# A nanobody against a clostridial DUF1659 protein

Target, a DUF1659 domain-containing protein from Clostridia: MAVEVRPTVTRLRINMDYGTDANGRKLTRSKSFNNVKPDAADQTIFDVAIALADLQEHPVTAIRKVSESDLVEA

Starting binder, a 118-residue nanobody (VHH): QVQLQESGGGLVQAGGSLRLSCTTSGFTSDYYILSWFRQAPGEEREFVGRILVIYGSTRYADSVKGRFTISRDNAKNTFYLQMNSLKTEDTAVYYCAAFDFRRNRDYWGQGTQVTVSS

The site on the target spans a helix (Phe46, Ile50, Ala53, Asp54, Leu55), the loop from Gln56 to Val60, the strand from Thr61 to Ile63, and another strand around Asp17. The binder meets it with all three CDRs and part of its framework. Numbering is sequential along each chain and follows no antibody scheme.

All structures and outcomes here are model predictions, not experimental measurements. Each mutant adds one substitution to the incumbent, the best design so far, and is compared with it.

## CDR2 and CDR3 against the helix

Following L52F, the complex shows impaired predicted binding. Leu52 in CDR2 rests on target Ile50, Ala53 and Asp54, whereas the mutant cannot be placed on the target with confidence. A rigid ring may be too bulky for this spot against the helix. Leu52 stays.

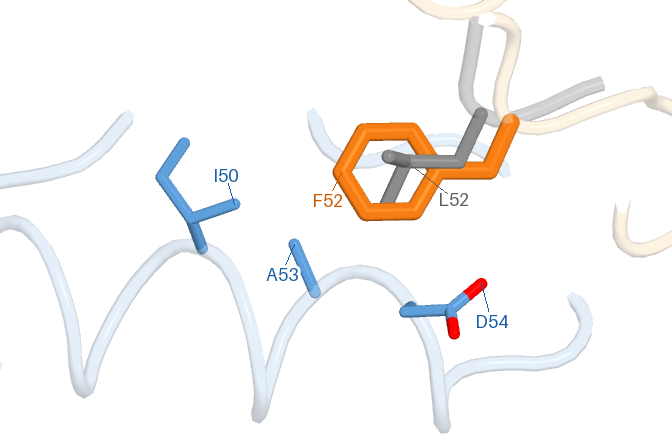
L52F, with the old side chain in gray, the new one in orange, and target Ile50, Ala53 and Asp54 in blue. In every panel, a dashed line is a polar contact in that particular model; the text counts only contacts that most of the models share.

The F101Y mutant is predicted to bind far less avidly than the incumbent. Phe101 in CDR3 sits in a nonpolar patch formed by target Phe46, Ile50, Ala53 and Ile63, and with tyrosine no reliable binding mode emerges. The added hydroxyl plausibly has to shed water without finding a hydrogen-bond partner. Phe101 is kept.

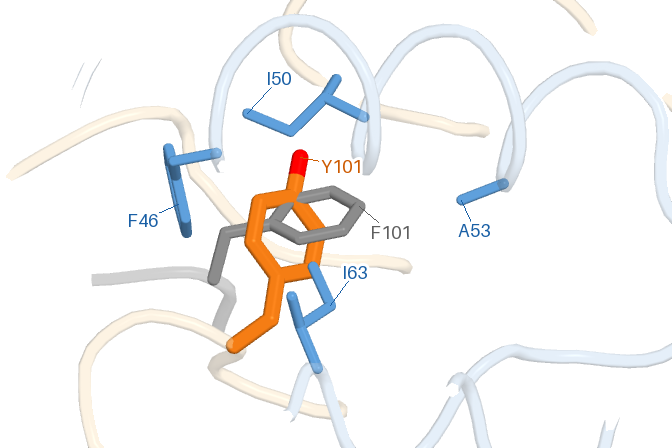
F101Y among target Phe46, Ile50, Ala53 and Ile63.

## The rim of the interface

The predicted effect of R105L on binding is positive. Neither arginine nor leucine at this CDR3 position keeps steady contact with the target. Elsewhere, binder Ile33 and Arg50 gain packing against target Pro59, and Arg50 gains a hydrogen bond to the backbone of target Glu57. The benefit may be indirect, through how CDR3 settles. R105L is carried forward.

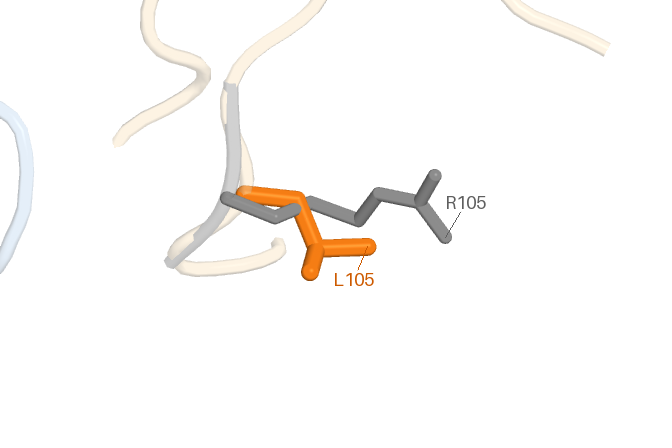
R105L, with no target residue near enough to draw.

D30N yields a binder predicted to be equivalent to the incumbent. This CDR1 position has no lasting target contact as either acid or amide, so its charge seems to matter little. Binder Leu52 loses its contact with target Ala53 at no evident cost. The incumbent keeps Asp30.

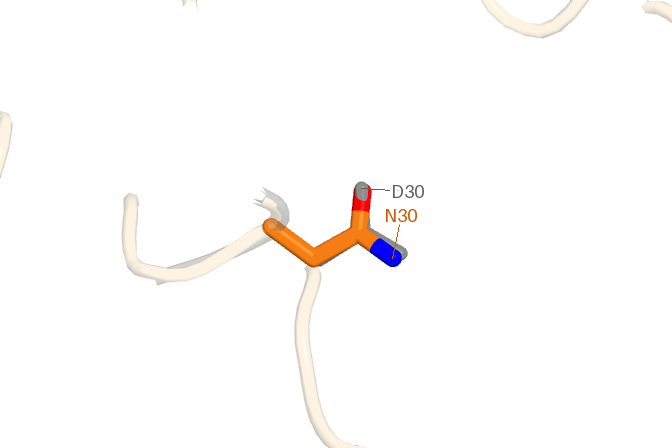
D30N, with no target residue within drawing range.

Following N104S, modelled binding is essentially unchanged. Asn104 in CDR3 hydrogen-bonds to the backbone of target Ile63, while the shorter serine holds no steady contact. Binder Phe37 meanwhile picks up target Gly19. The hydrogen bond appears either dispensable or compensated, and the incumbent stands.

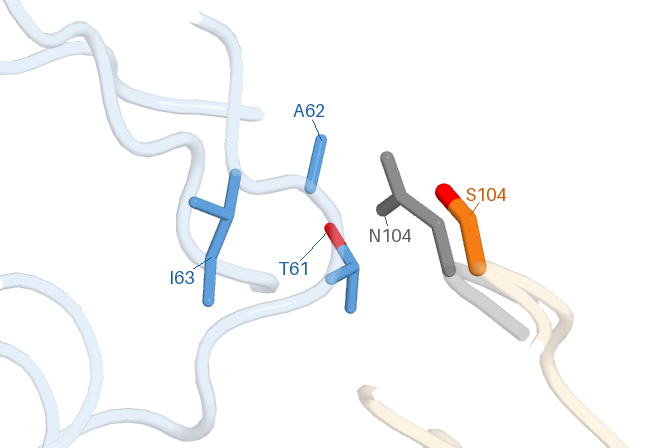
N104S beside target Thr61, Ala62 and Ile63.

The Y31F mutant is expected to bind much less avidly than the incumbent. Tyr31 in CDR1 leans on target Ile50, and removing its hydroxyl leaves the binder's placement uncertain. No hydrogen bond from that hydroxyl to the target is seen, so the contacts do not explain a loss this large. Tyr31 stays.

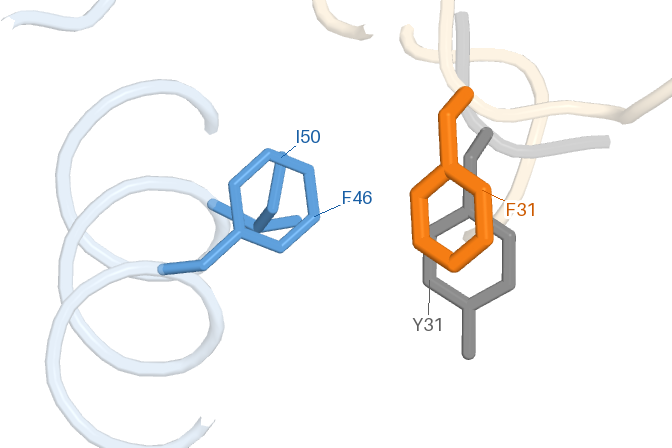
Y31F near target Phe46 and Ile50.

The computed effect of I54W on binding is strongly negative. Binder Ile54, in CDR2, only grazes target Ile50, yet the tryptophan mutant has no dependable pose. A light contact need not mean spare room: the large indole may crowd the helix or distort its own loop. The substitution is dropped.

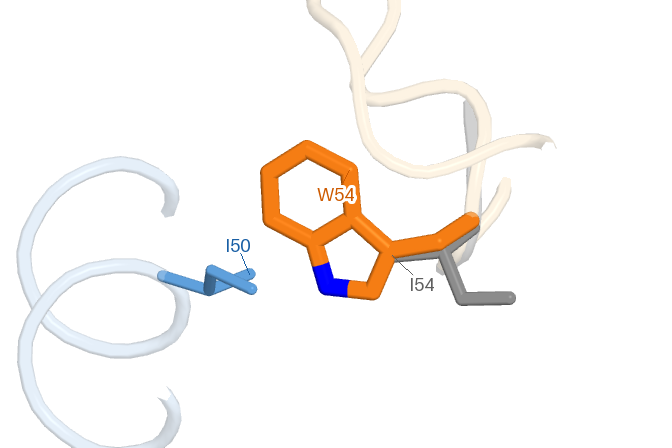
I54W laid onto the incumbent's pose, next to target Ile50.

## CDR3 along the target's loop and strand

F99L yields a far looser binder in the prediction. Phe99 in CDR3 lies across target Val60, Thr61 and Ala62, and the leucine mutant finds no convincing position on the target. Since leucine is also hydrophobic, the broad, flat face of the ring is probably what suits this stretch. Phe99 is retained.

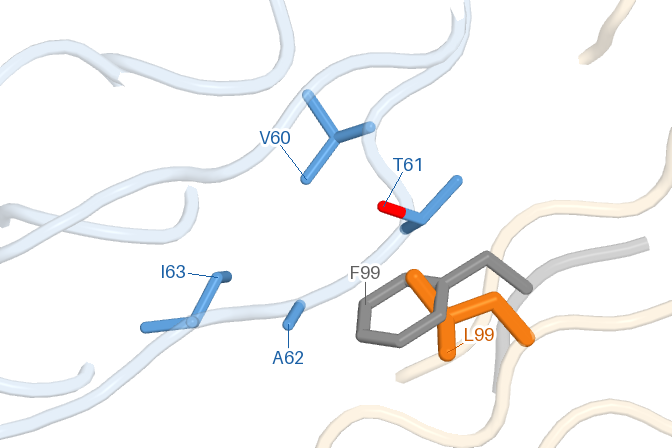
F99L over target Val60, Thr61, Ala62 and Ile63.

Following D106L, the complex shows improved predicted binding. Asp106 in CDR3 forms a salt bridge with target Lys26; leucine gives that up and settles against target Pro59, Val60 and Thr61. The pose shifts too. Binder Ile33 moves from target Pro59 and Val60 to Ala53 and Asp54, binder Ser35 leaves target Pro59, and binder Phe37 gains target His58. Covering nonpolar surface may be worth more here than an ion pair that competes with water. D106L joins R105L in the incumbent.

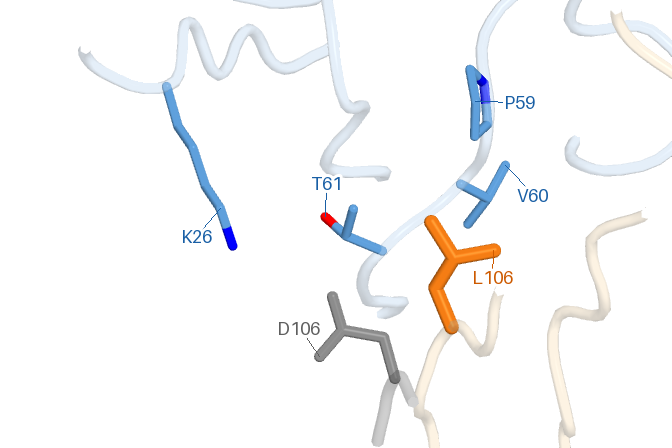
D106L with target Lys26, Pro59, Val60 and Thr61.

## The helix face and its C-terminal end

The R50K mutant is predicted to bind more avidly than the incumbent. Binder Arg50, in CDR2, rests against target Asp54 and hydrogen-bonds to the backbone of Gln56. Lysine keeps both contacts and adds hydrogen bonds to the backbone of target Ala53 and Asp54. The end of a helix exposes carbonyl oxygens, and lysine's compact ammonium group may fit among them better than arginine's flat guanidinium. R50K is carried forward.

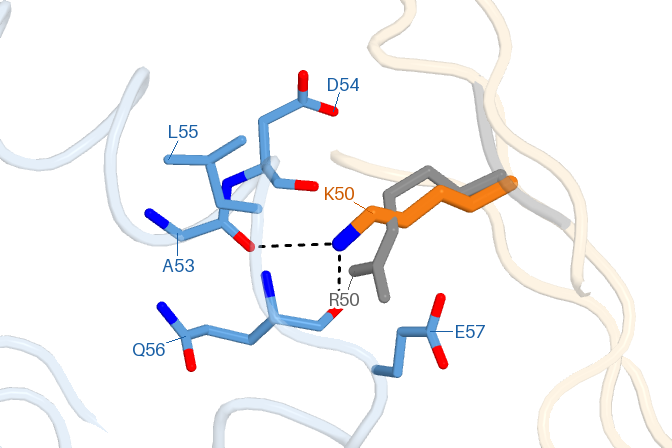
R50K beside target Ala53, Asp54, Leu55, Gln56 and Glu57.

The modelled effect of K50I on binding is sharply negative. Isoleucine's side chain cannot replace the hydrogen bonds from binder Lys50 to the backbone of target Ala53, Asp54 and Gln56, and no trustworthy complex emerges. A hydrocarbon here probably leaves those carbonyls without a partner. Lys50 stays.

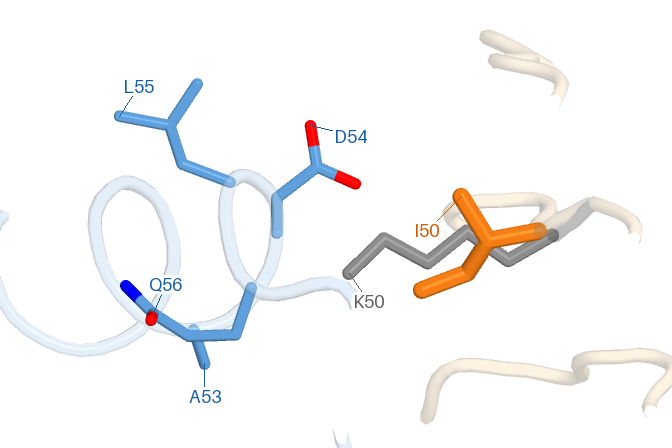
K50I overlaid on the incumbent's pose, with target Ala53 through Gln56.

F101L yields a binder predicted to be looser than the incumbent. Where binder Phe101 spans target Phe46, Ile50, Ala53 and Ile63, leucine reaches only Ile50. Binder Asn104 gains a contact with target Ala62, and binder Ile33 loses target Asp54. Together with F101Y, this suggests that the patch calls for a side chain both large and wholly nonpolar. Phe101 remains.

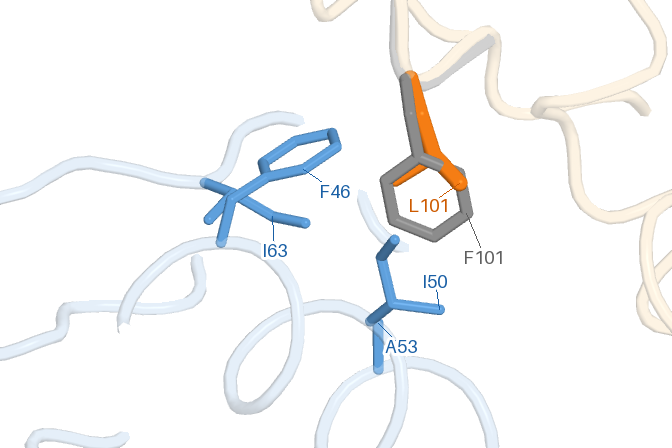
F101L among target Phe46, Ile50, Ala53 and Ile63.

Following L52N, computed binding is about the same. Binder Leu52 now touches target Ile50 and Asp54; asparagine lets go of Ile50 but stays against Asp54 and hydrogen-bonds to it. Binder Ile54 and Tyr55 close in on target Ile50, and binder Tyr31 gains target Phe46. Read alongside L52F, this suggests that size matters more than polarity here. The incumbent keeps Leu52.

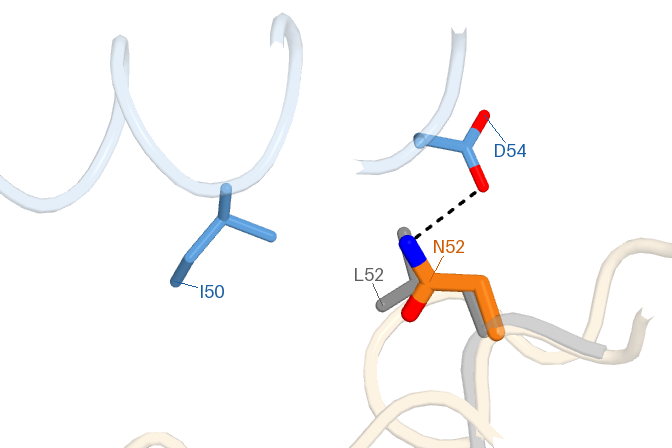
L52N next to target Ile50 and Asp54.

The K50V mutant is expected to bind far less avidly than the incumbent. Valine is short, branched and uncharged, with no way to reproduce the bonds from binder Lys50 to the end of the target helix. The mutant's pose is unresolved, possibly for the same reason as with isoleucine, and it is set aside.

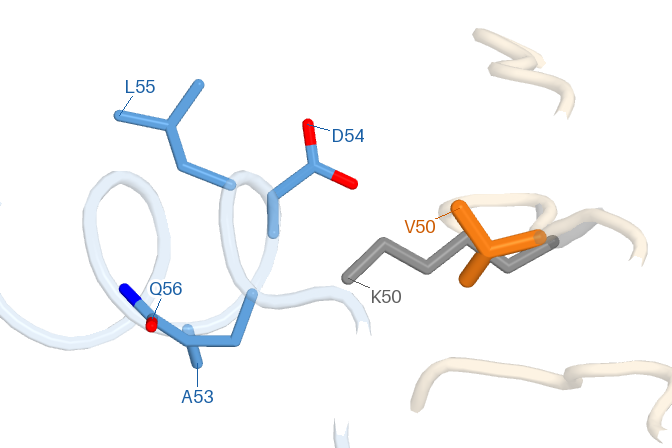
K50V superimposed on the incumbent's pose, with target Ala53 through Gln56.

The predicted effect of Y31E on binding is negative. Binder Tyr31 lies against target Ile50, whereas glutamate makes no persistent contact, as might be expected of a carboxylate beside a nonpolar surface. Lost packing cannot be the whole story at this position, because Y31F keeps the ring and still fares badly. Tyr31 is kept.

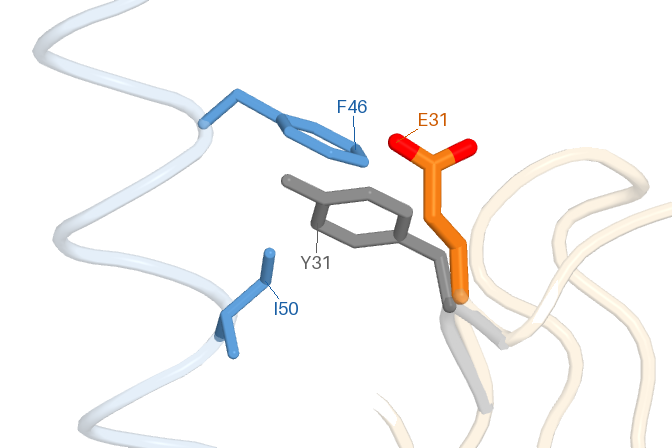
Y31E near target Phe46 and Ile50.

## The strand edge and the surroundings of target Asp54

L106Y yields a looser binder in the model. Binder Leu106 contacts target Pro59 and Thr61. Tyrosine keeps Thr61 and hydrogen-bonds to target Lys26, but loses Pro59. Both aspartate and tyrosine engage Lys26 and both trail leucine, which suggests that a nonpolar fit against the proline is the more useful contact. Leu106 stays.

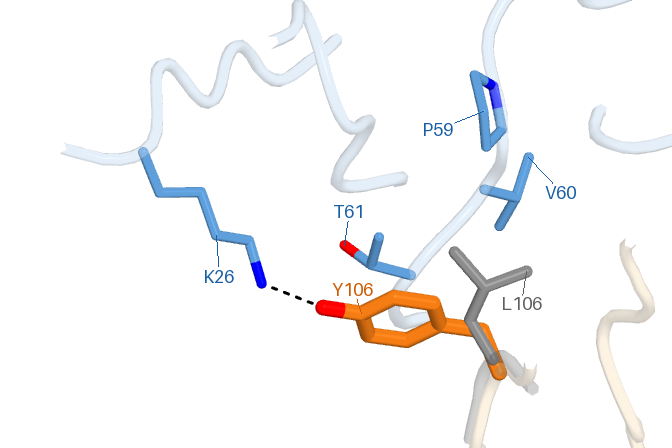
L106Y with target Lys26, Pro59, Val60 and Thr61.

Following N104F, predicted binding is severely impaired. The hydrogen bond from binder Asn104 to the backbone of target Ile63 gives way to packing against target Phe46 and Ile63. Serine loses the same bond without penalty, so the ring is the likelier cause, perhaps by crowding the patch that binder Phe101 already occupies. Asn104 is retained.

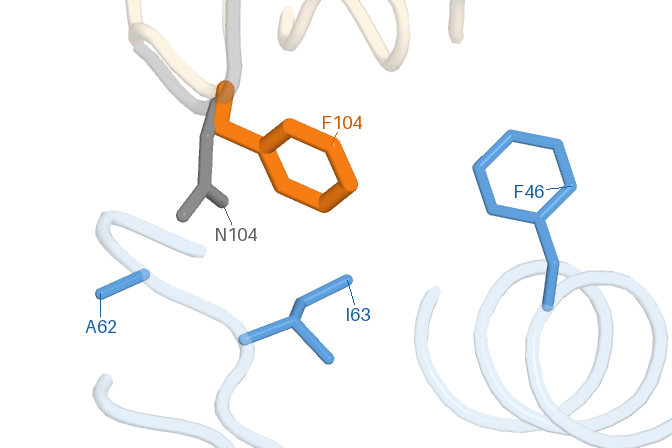
N104F beside target Phe46, Ala62 and Ile63.

The R59W mutant is predicted to bind less avidly than the incumbent. Binder Arg59, in CDR2, lies against target Asp54, forming a salt bridge with its side chain and a hydrogen bond with its backbone. Tryptophan instead touches target Leu55, which apparently does not repay the lost polar interactions. Arg59 remains.

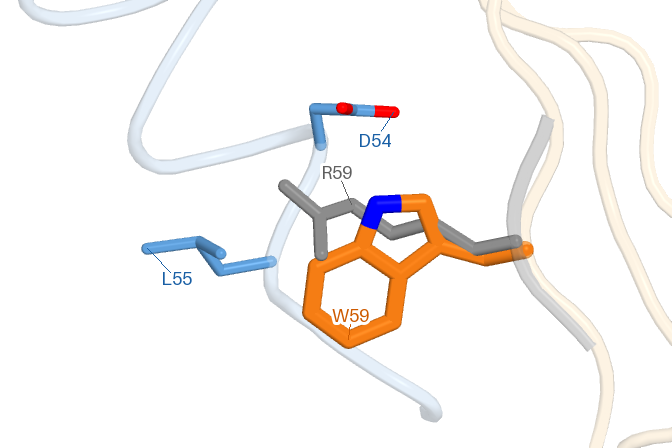
R59W next to target Asp54 and Leu55.

The computed effect of K50T on binding is strongly negative. Binder Lys50 reaches the backbone of target Ala53, Asp54 and Gln56, while the threonine mutant cannot be positioned reliably. A hydroxyl on a short side chain seems no substitute for reach and positive charge, although the beta-branching shared by threonine, valine and isoleucine could also contribute. Lys50 stays.

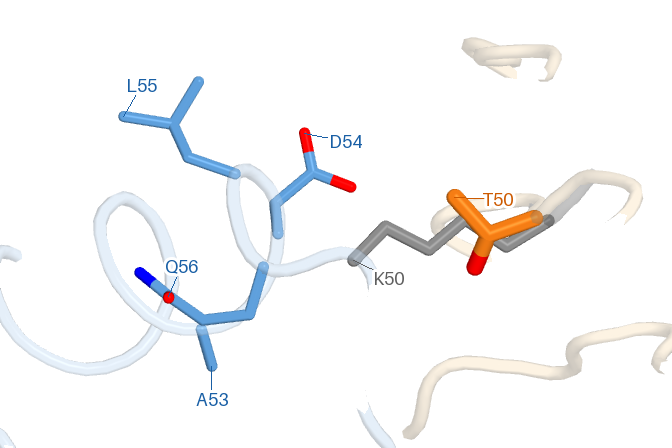
K50T laid onto the incumbent's pose, with target Ala53 through Gln56.

## The whole interface

The best design overall carries R50K, R105L and D106L: QVQLQESGGGLVQAGGSLRLSCTTSGFTSDYYILSWFRQAPGEEREFVGKILVIYGSTRYADSVKGRFTISRDNAKNTFYLQMNSLKTEDTAVYYCAAFDFRRNLLYWGQGTQVTVSS

It is predicted to bind far better than the starting nanobody, and its interface is modelled with confidence.

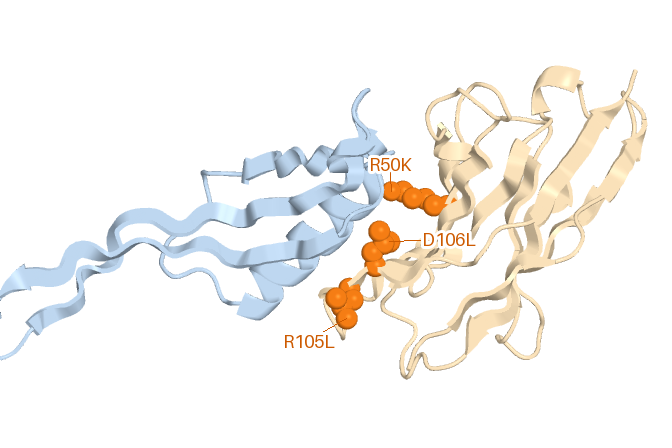
The final complex, with the target in pale blue, the binder in pale orange, and the side chains changed by R50K, R105L and D106L as orange spheres.

At the end of the target helix, the predictions favor long, positively charged side chains. Lysine at binder position 50 bonds to the backbone of target Ala53, Asp54 and Gln56, and arginine at binder position 59 pairs with Asp54.

On the neighboring surface they favor closely fitted nonpolar groups: binder Phe101 in the patch of target Phe46, Ile50, Ala53 and Ile63, binder Phe99 along target Val60 to Ile63, and binder Leu106 on target Pro59 and Thr61. Tyrosine is preferred at binder position 31 and leucine over arginine at 105, for reasons the contacts leave unclear. Framework Phe37, Arg45 and Trp108 also gather around target Pro59, with Arg45 pairing with target Asp17, but their contributions are untested.

The binder tolerates asparagine at 30 or 52 and serine at 104, with no predicted gain. The predictions argue against short, branched residues at binder position 50, leucine in place of either CDR3 phenylalanine, a hydroxyl at 101, and new aromatic bulk at 52, 54, 59, 104 or 106.